User: What chemical problem does this site on the type II toxin-antitoxin system RelE/ParE family toxin from Gordonia malaquae pose for an antibody Fv?

Target: MDPGDWQIVLSDEVDRWWGTLSPADTDRARVAINRLRTLGPRLRMPHSRQLSHSLWELRFRCDNAHQRINYTIDADRRIVTLTRFRKQRNNERNEVRRAQGALTRFQEGEHR

Starting Fv: VH: EVQLQQSGPELVQPGASVKISCKTSGYTFTYAFMHWVKQSHGKSLEWIGGILPLNGRTSYKQSFKDKATLTVDKSSSTAYMELNSLTSEDSAVYYCATLPESYWGQGTLVTVSA VL: DILLTQSPAILSVSPGERVSFSCRASQSKDVIGHWFQQRINGSPRLLIEYTDELASGIPSRFSGSGSGTDFTLTINSVESEDIADYYCQQSESSRYTFGSGTKLEIK

Advisor: The largely helical site mixes charges with nonpolar patches. Acidic D15, D25 and D27 share it with basic R28 and R30, while W18 and P23 offer nonpolar surface. A binder has to cover those patches without burying unpaired charges. Numbering is sequential along each chain. Every structure and binding effect here is computed, not measured.

User: Is the mutant with light Y50->F and light Y96->K predicted to strengthen, weaken or preserve binding?

Advisor: It weakens it greatly, by this estimate. Light Y50 originally lies against target R28, while light Y96 covers P23 and A24 and hydrogen-bonds to D27 and the A24 backbone. The mutant has no reliable pose. Losing that ring may matter, but the substitutions cannot be separated.

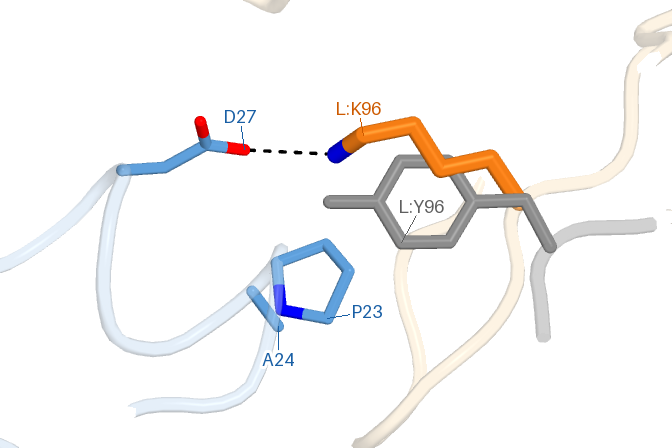
Light Y96->K near target P23, A24 and D27, with the old side chain gray, the new one orange and the target blue. Here and below, any dashes link polar atoms that lie close in one sampled model; the discussion ignores those that don't recur across predictions.

User: Is heavy Y31->M with light S94->R predicted to bind weaker or stronger than the parent sequence?

Advisor: Much weaker, most likely, with no trustworthy placement. Heavy Y31 nestles against target L10, D15 and W18, hydrogen-bonding to D15 and, through its backbone, to W18. Methionine lacks its ring and hydroxyl. Light S94 only grazes P23, but a bulky arginine there could also be responsible.

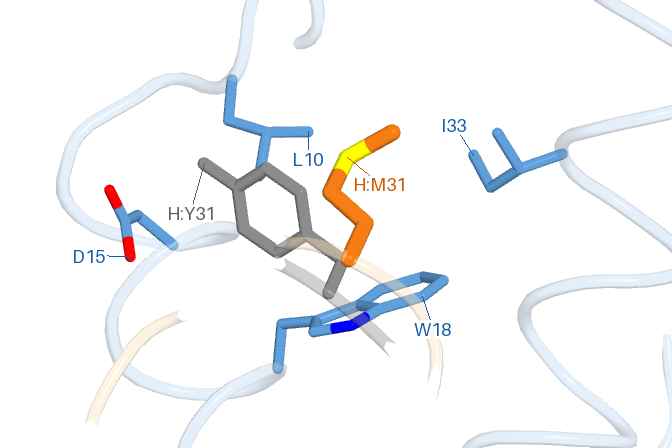
Heavy Y31->M beside target L10, D15, W18 and I33.

User: Does heavy P100->N with light Y96->F gain or lose predicted affinity?

Advisor: It loses predicted affinity. Asparagine touches target D27 as proline does. Phenylalanine keeps P23 but gives up A24 and both hydrogen bonds, suggesting that the tyrosine hydroxyl matters, though neither substitution is isolated.

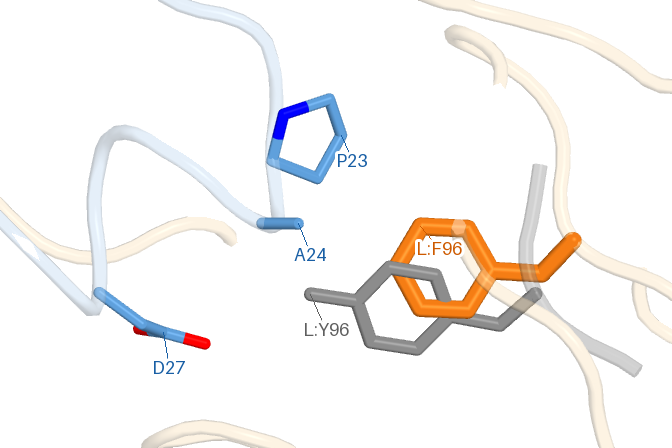
Light Y96->F beside target P23, A24 and D27.

User: What is your estimate for heavy T28->D with light S94->M?

Advisor: Binding weakens, by this estimate. Heavy T28 brushes target R37 and light S94 brushes P23, and neither replacement holds a lasting contact. Such faint contacts hardly explain the decline.

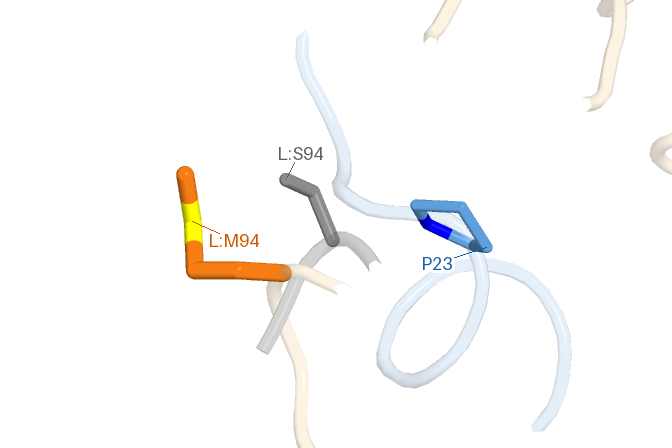
Light S94->M near target P23.

User: Would light I32->A with light S93->K be expected to bind weaker or stronger?

Advisor: Stronger, most likely, and this becomes the parent sequence. Light 32 skims target R28 either way. Light S93 has no regular partner, whereas lysine rests against S22, forms a backbone-to-backbone hydrogen bond with A24, and makes salt bridges with D25 and D63. A positive charge suits those acids, although the gain belongs to both substitutions together.

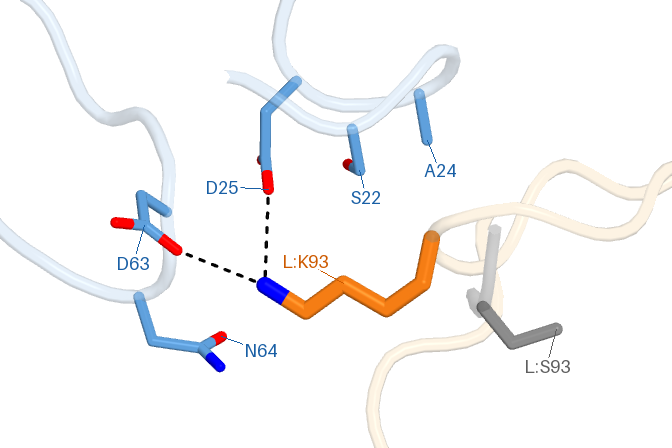
Light S93->K among target S22, A24, D25, D63 and N64.

User: Does light K93->W gain or lose computed affinity?

Advisor: It loses affinity in the prediction. Tryptophan's backbone bonds to target S22, but the A24 bond and both salt bridges disappear. Light Y50 also leaves R28, and heavy E101 loses a hydrogen bond to N34, so the large ring may shift the wider interface.

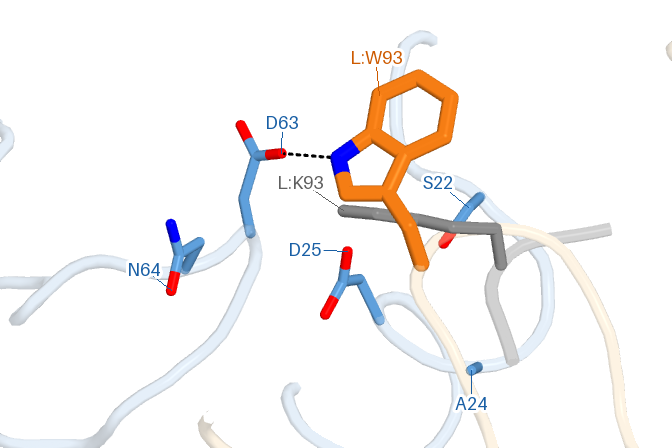
Light K93->W near target S22, A24, D25 and D63.

User: Is light K93->G expected to strengthen, weaken or preserve binding?

Advisor: It roughly preserves it, by this estimate, and lysine stays. Glycine forms no salt bridges, yet its backbone keeps the bond to target A24 and adds one to S22. Backbone placement may therefore count for more than charge here.

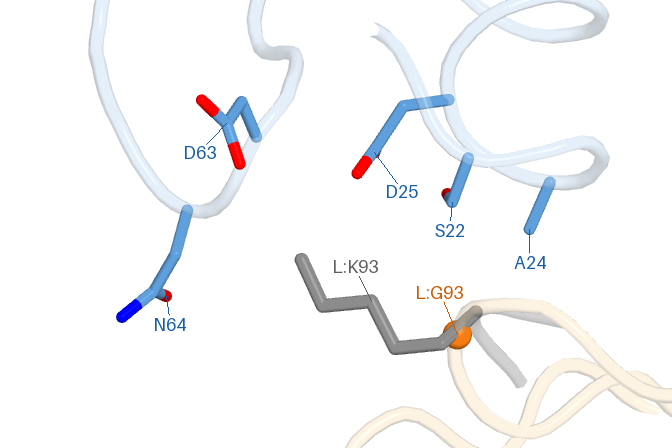
Light K93->G near target S22, A24, D25 and D63.

User: Is heavy H35->Q with heavy N55->Y predicted to bind weaker or stronger?

Advisor: Far weaker, most likely. In the parent sequence, heavy H35 just reaches target P23 and D27, and heavy N55 hydrogen-bonds to the G19 backbone. No dependable pose emerges for the mutant. Tyrosine may be too large for that close approach, but glutamine could contribute too.

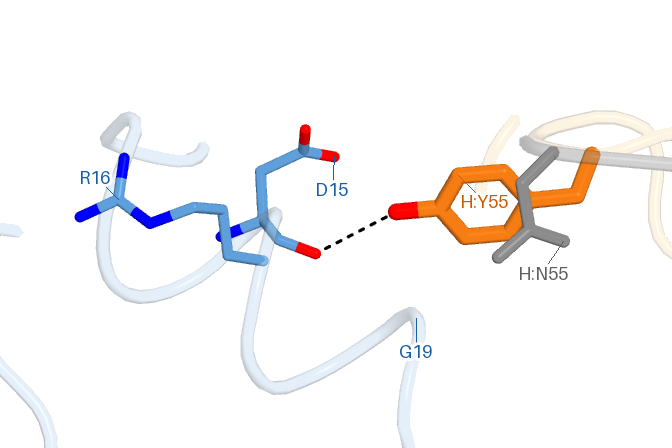
Heavy N55->Y beside target D15, R16 and G19.

User: Does heavy L52->M with heavy T98->F gain or lose modelled affinity?

Advisor: Neither; predicted affinity is about unchanged, so the pair is not kept. Heavy 52 goes from grazing target W18, G19 and T26 to resting on T26, and heavy 98 settles more firmly against R30. Heavy P100 loses D27, however, which may cancel any benefit.

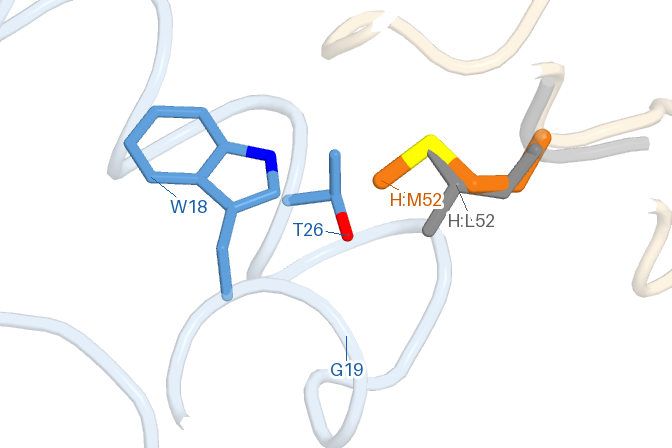
Heavy L52->M near target W18, G19 and T26.

User: What is your estimate for heavy F33->T with light R95->T?

Advisor: Binding strengthens, by this estimate, and both enter the parent sequence. Phenylalanine presses on target P23 and T26, while the smaller threonine only skims them and D27. Light 95 has no persistent contact before or after. The contacts don't explain the gain or show which substitution supplies it.

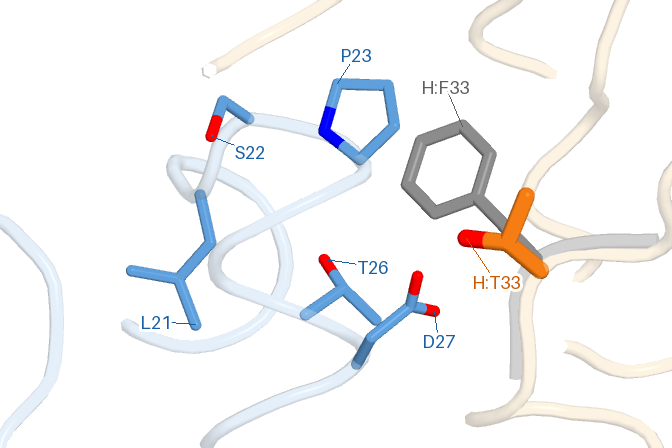
Heavy F33->T beside target P23, T26 and D27.

User: Would heavy A32->D be expected to bind weaker or stronger?

Advisor: Much weaker, most likely. Alanine sits against target R30, and with aspartate the complex has no credible pose. Although the charges are opposite, a carboxylate may be hard to accommodate where a methyl group fits.

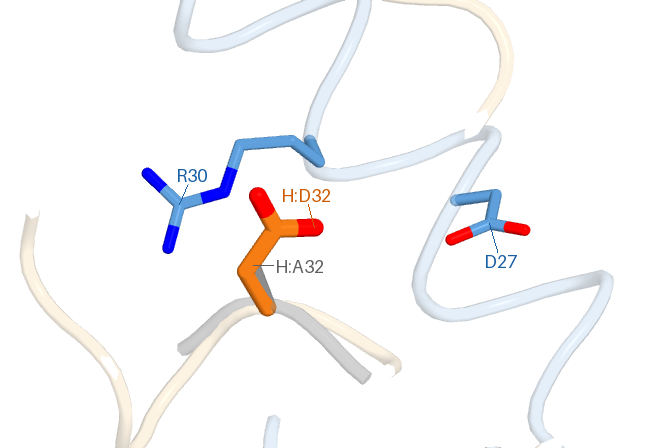
Heavy A32->D near target D27 and R30.

User: Is light K93->D predicted to gain or lose affinity?

Advisor: It loses predicted affinity. A backbone bond to target S22 replaces the A24 bond and the salt bridges. As with tryptophan, losing A24 may be the cost, perhaps compounded by repulsion from D25 and D63.

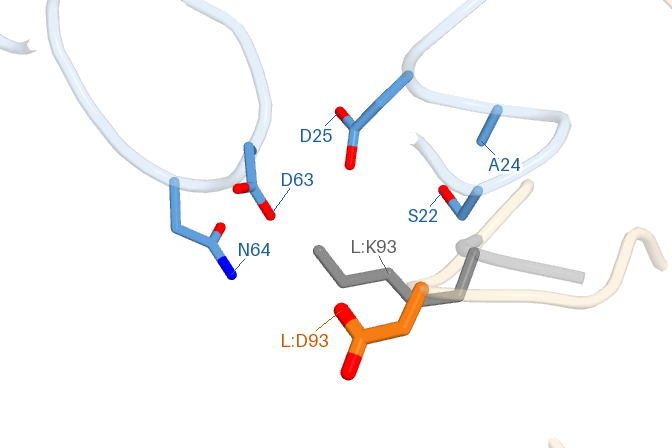
Light K93->D near target S22, A24, D25 and D63.

User: Does heavy L54->F strengthen, weaken or preserve predicted binding?

Advisor: It weakens it sharply, by this estimate. Leucine lies against target W18, but the phenylalanine mutant cannot be placed with confidence. Both side chains are nonpolar, so size or shape is the likelier problem.

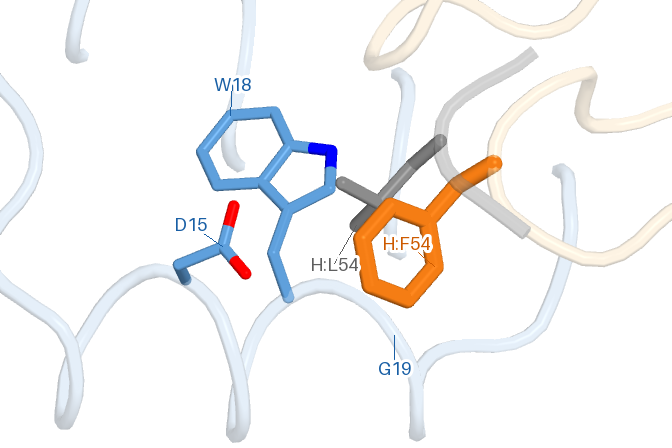
Heavy L54->F beside target D15, W18 and G19.

User: Is heavy P100->I predicted to bind weaker or stronger?

Advisor: Stronger, most likely, and isoleucine joins the parent sequence. It keeps proline's contact with target D27 and adds R30. Charged side chains have nonpolar stems, which a branched hydrocarbon can plausibly cover. Removing proline may also let the loop adjust.

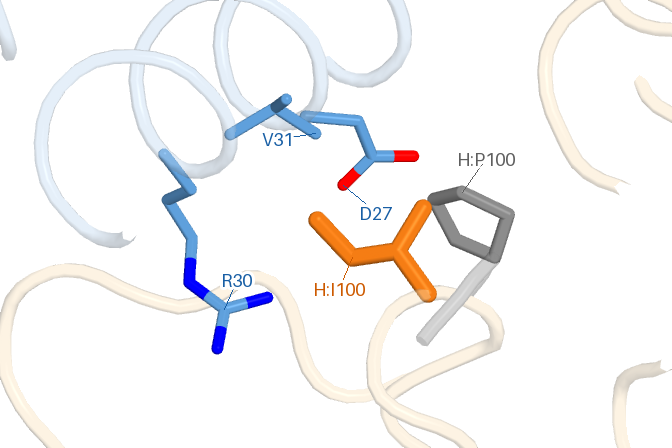
Heavy P100->I beside target D27, R30 and V31.

User: With heavy I100 present, does heavy A32->D gain or lose computed affinity?

Advisor: It loses a great deal of predicted affinity. Aspartate keeps alanine's contact with target R30 and even forms a salt bridge, while light K93 slips off S22. The new ion pair may not repay the cost of stripping water from the carboxylate.

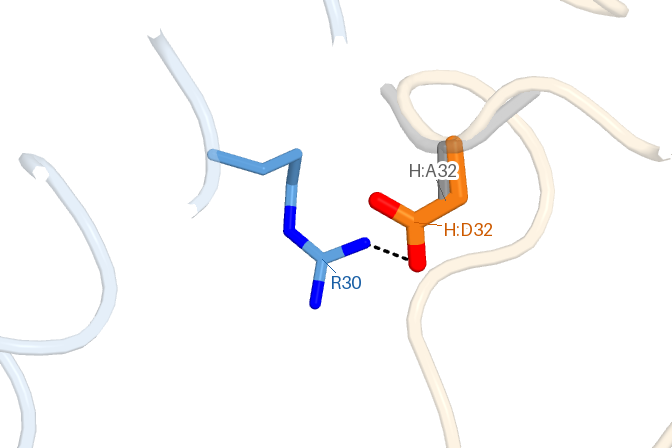
Heavy A32->D beside target R30.

User: What is your estimate for heavy L99->I?

Advisor: Binding weakens, by this estimate. Neither side chain holds on to the target, and the mutant actually gains hydrogen bonds elsewhere, so contacts don't account for it. Branching nearer the backbone might alter the loop carrying heavy I100 and E101.

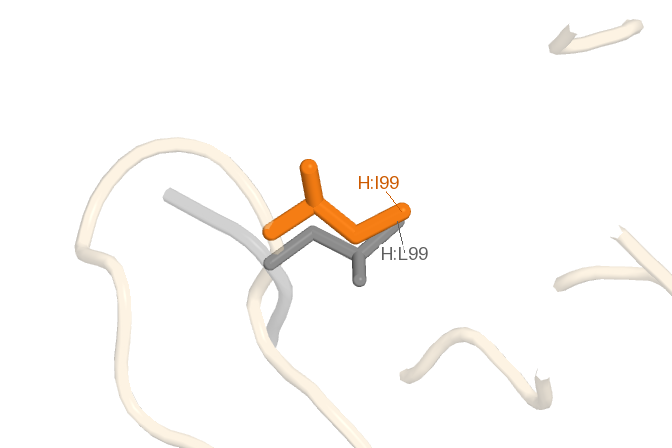
Heavy L99->I, with no target residue close enough to draw.

User: Would heavy A32->D with heavy T33->W be expected to bind weaker or stronger?

Advisor: Probably neither; they are roughly equal, and the parent sequence stands. Aspartate forms a salt bridge with target R30, while heavy E101 loses its own. Where threonine skims P23 and T26, tryptophan covers both plus S22 and hydrogen-bonds to T26. Since aspartate alone is predicted to be very costly in this same sequence, tryptophan appears to compensate. Its effect alone is unknown.

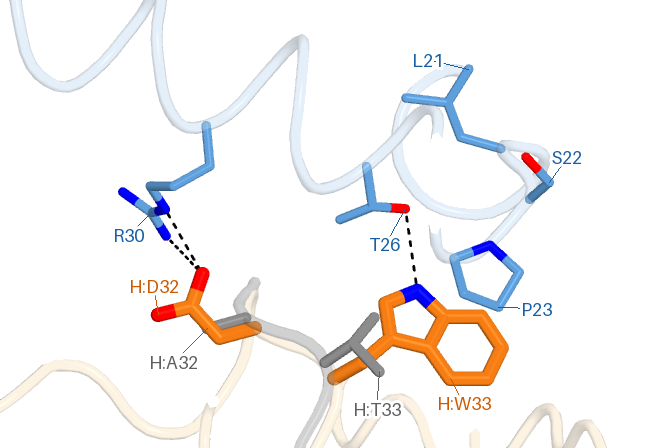
Heavy T33->W and heavy A32->D near target S22, P23, T26 and R30.

User: Does light K93->T gain or lose modelled affinity?

Advisor: It loses affinity in the prediction. Threonine merely brushes target A24, without the backbone bond or salt bridges, and heavy R57 and light Y96 each lose a hydrogen bond. Tryptophan, aspartate and threonine all forfeit the A24 bond, while glycine retains it, which points to that bond as the important feature.

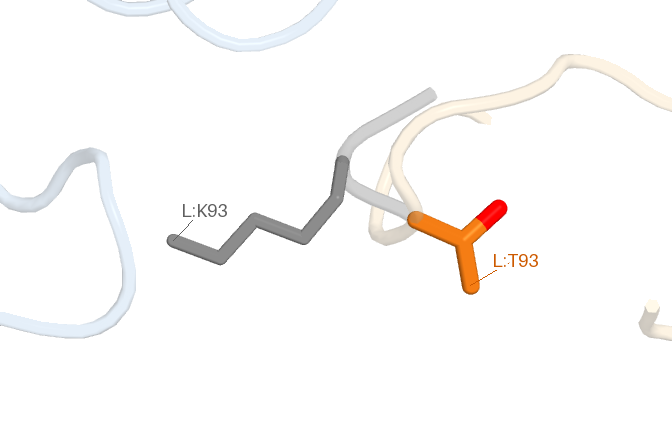
Light K93->T, with the old binder laid onto the new pose and no target residue close enough to draw.

User: Which design comes out best overall?

Advisor: The one carrying heavy F33->T and P100->I with light I32->A, S93->K and R95->T. It is predicted to bind far better than the starting Fv, with a confidently modelled interface.

Its sequence is: VH: EVQLQQSGPELVQPGASVKISCKTSGYTFTYATMHWVKQSHGKSLEWIGGILPLNGRTSYKQSFKDKATLTVDKSSSTAYMELNSLTSEDSAVYYCATLIESYWGQGTLVTVSA VL: DILLTQSPAILSVSPGERVSFSCRASQSKDVAGHWFQQRINGSPRLLIEYTDELASGIPSRFSGSGSGTDFTLTINSVESEDIADYYCQQSEKSTYTFGSGTKLEIK

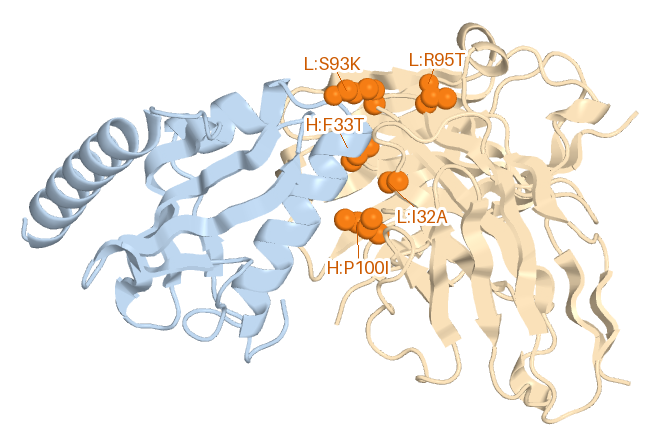
The whole final complex, with the target pale blue, the binder pale orange and side chains that differ from the start as orange spheres.

User: What does this target want from a binder?

Advisor: Around target W18, the predictions favor leucine at heavy 54 and keeping heavy Y31, which also bonds to D15. Heavy N55 and R57 supply hydrogen bonds to the nearby target backbone. Around R30, they favor small heavy A32 and branched, nonpolar heavy I100, with heavy E101 providing the salt bridge. Heavy 33 can be threonine, or tryptophan when paired with heavy D32.

On the light chain, they favor keeping Y96, with a ring for target P23 and A24 and a hydroxyl for D27. Light 93 needs a residue that preserves the backbone bond to A24, such as glycine or lysine, the latter also reaching D25 and D63. Light Y50 and E53 complete the modelled interface at R28 and R35.

The predictions argue against aspartate alone at heavy 32, phenylalanine at heavy 54, isoleucine at heavy 99, and tryptophan, aspartate or threonine at light 93.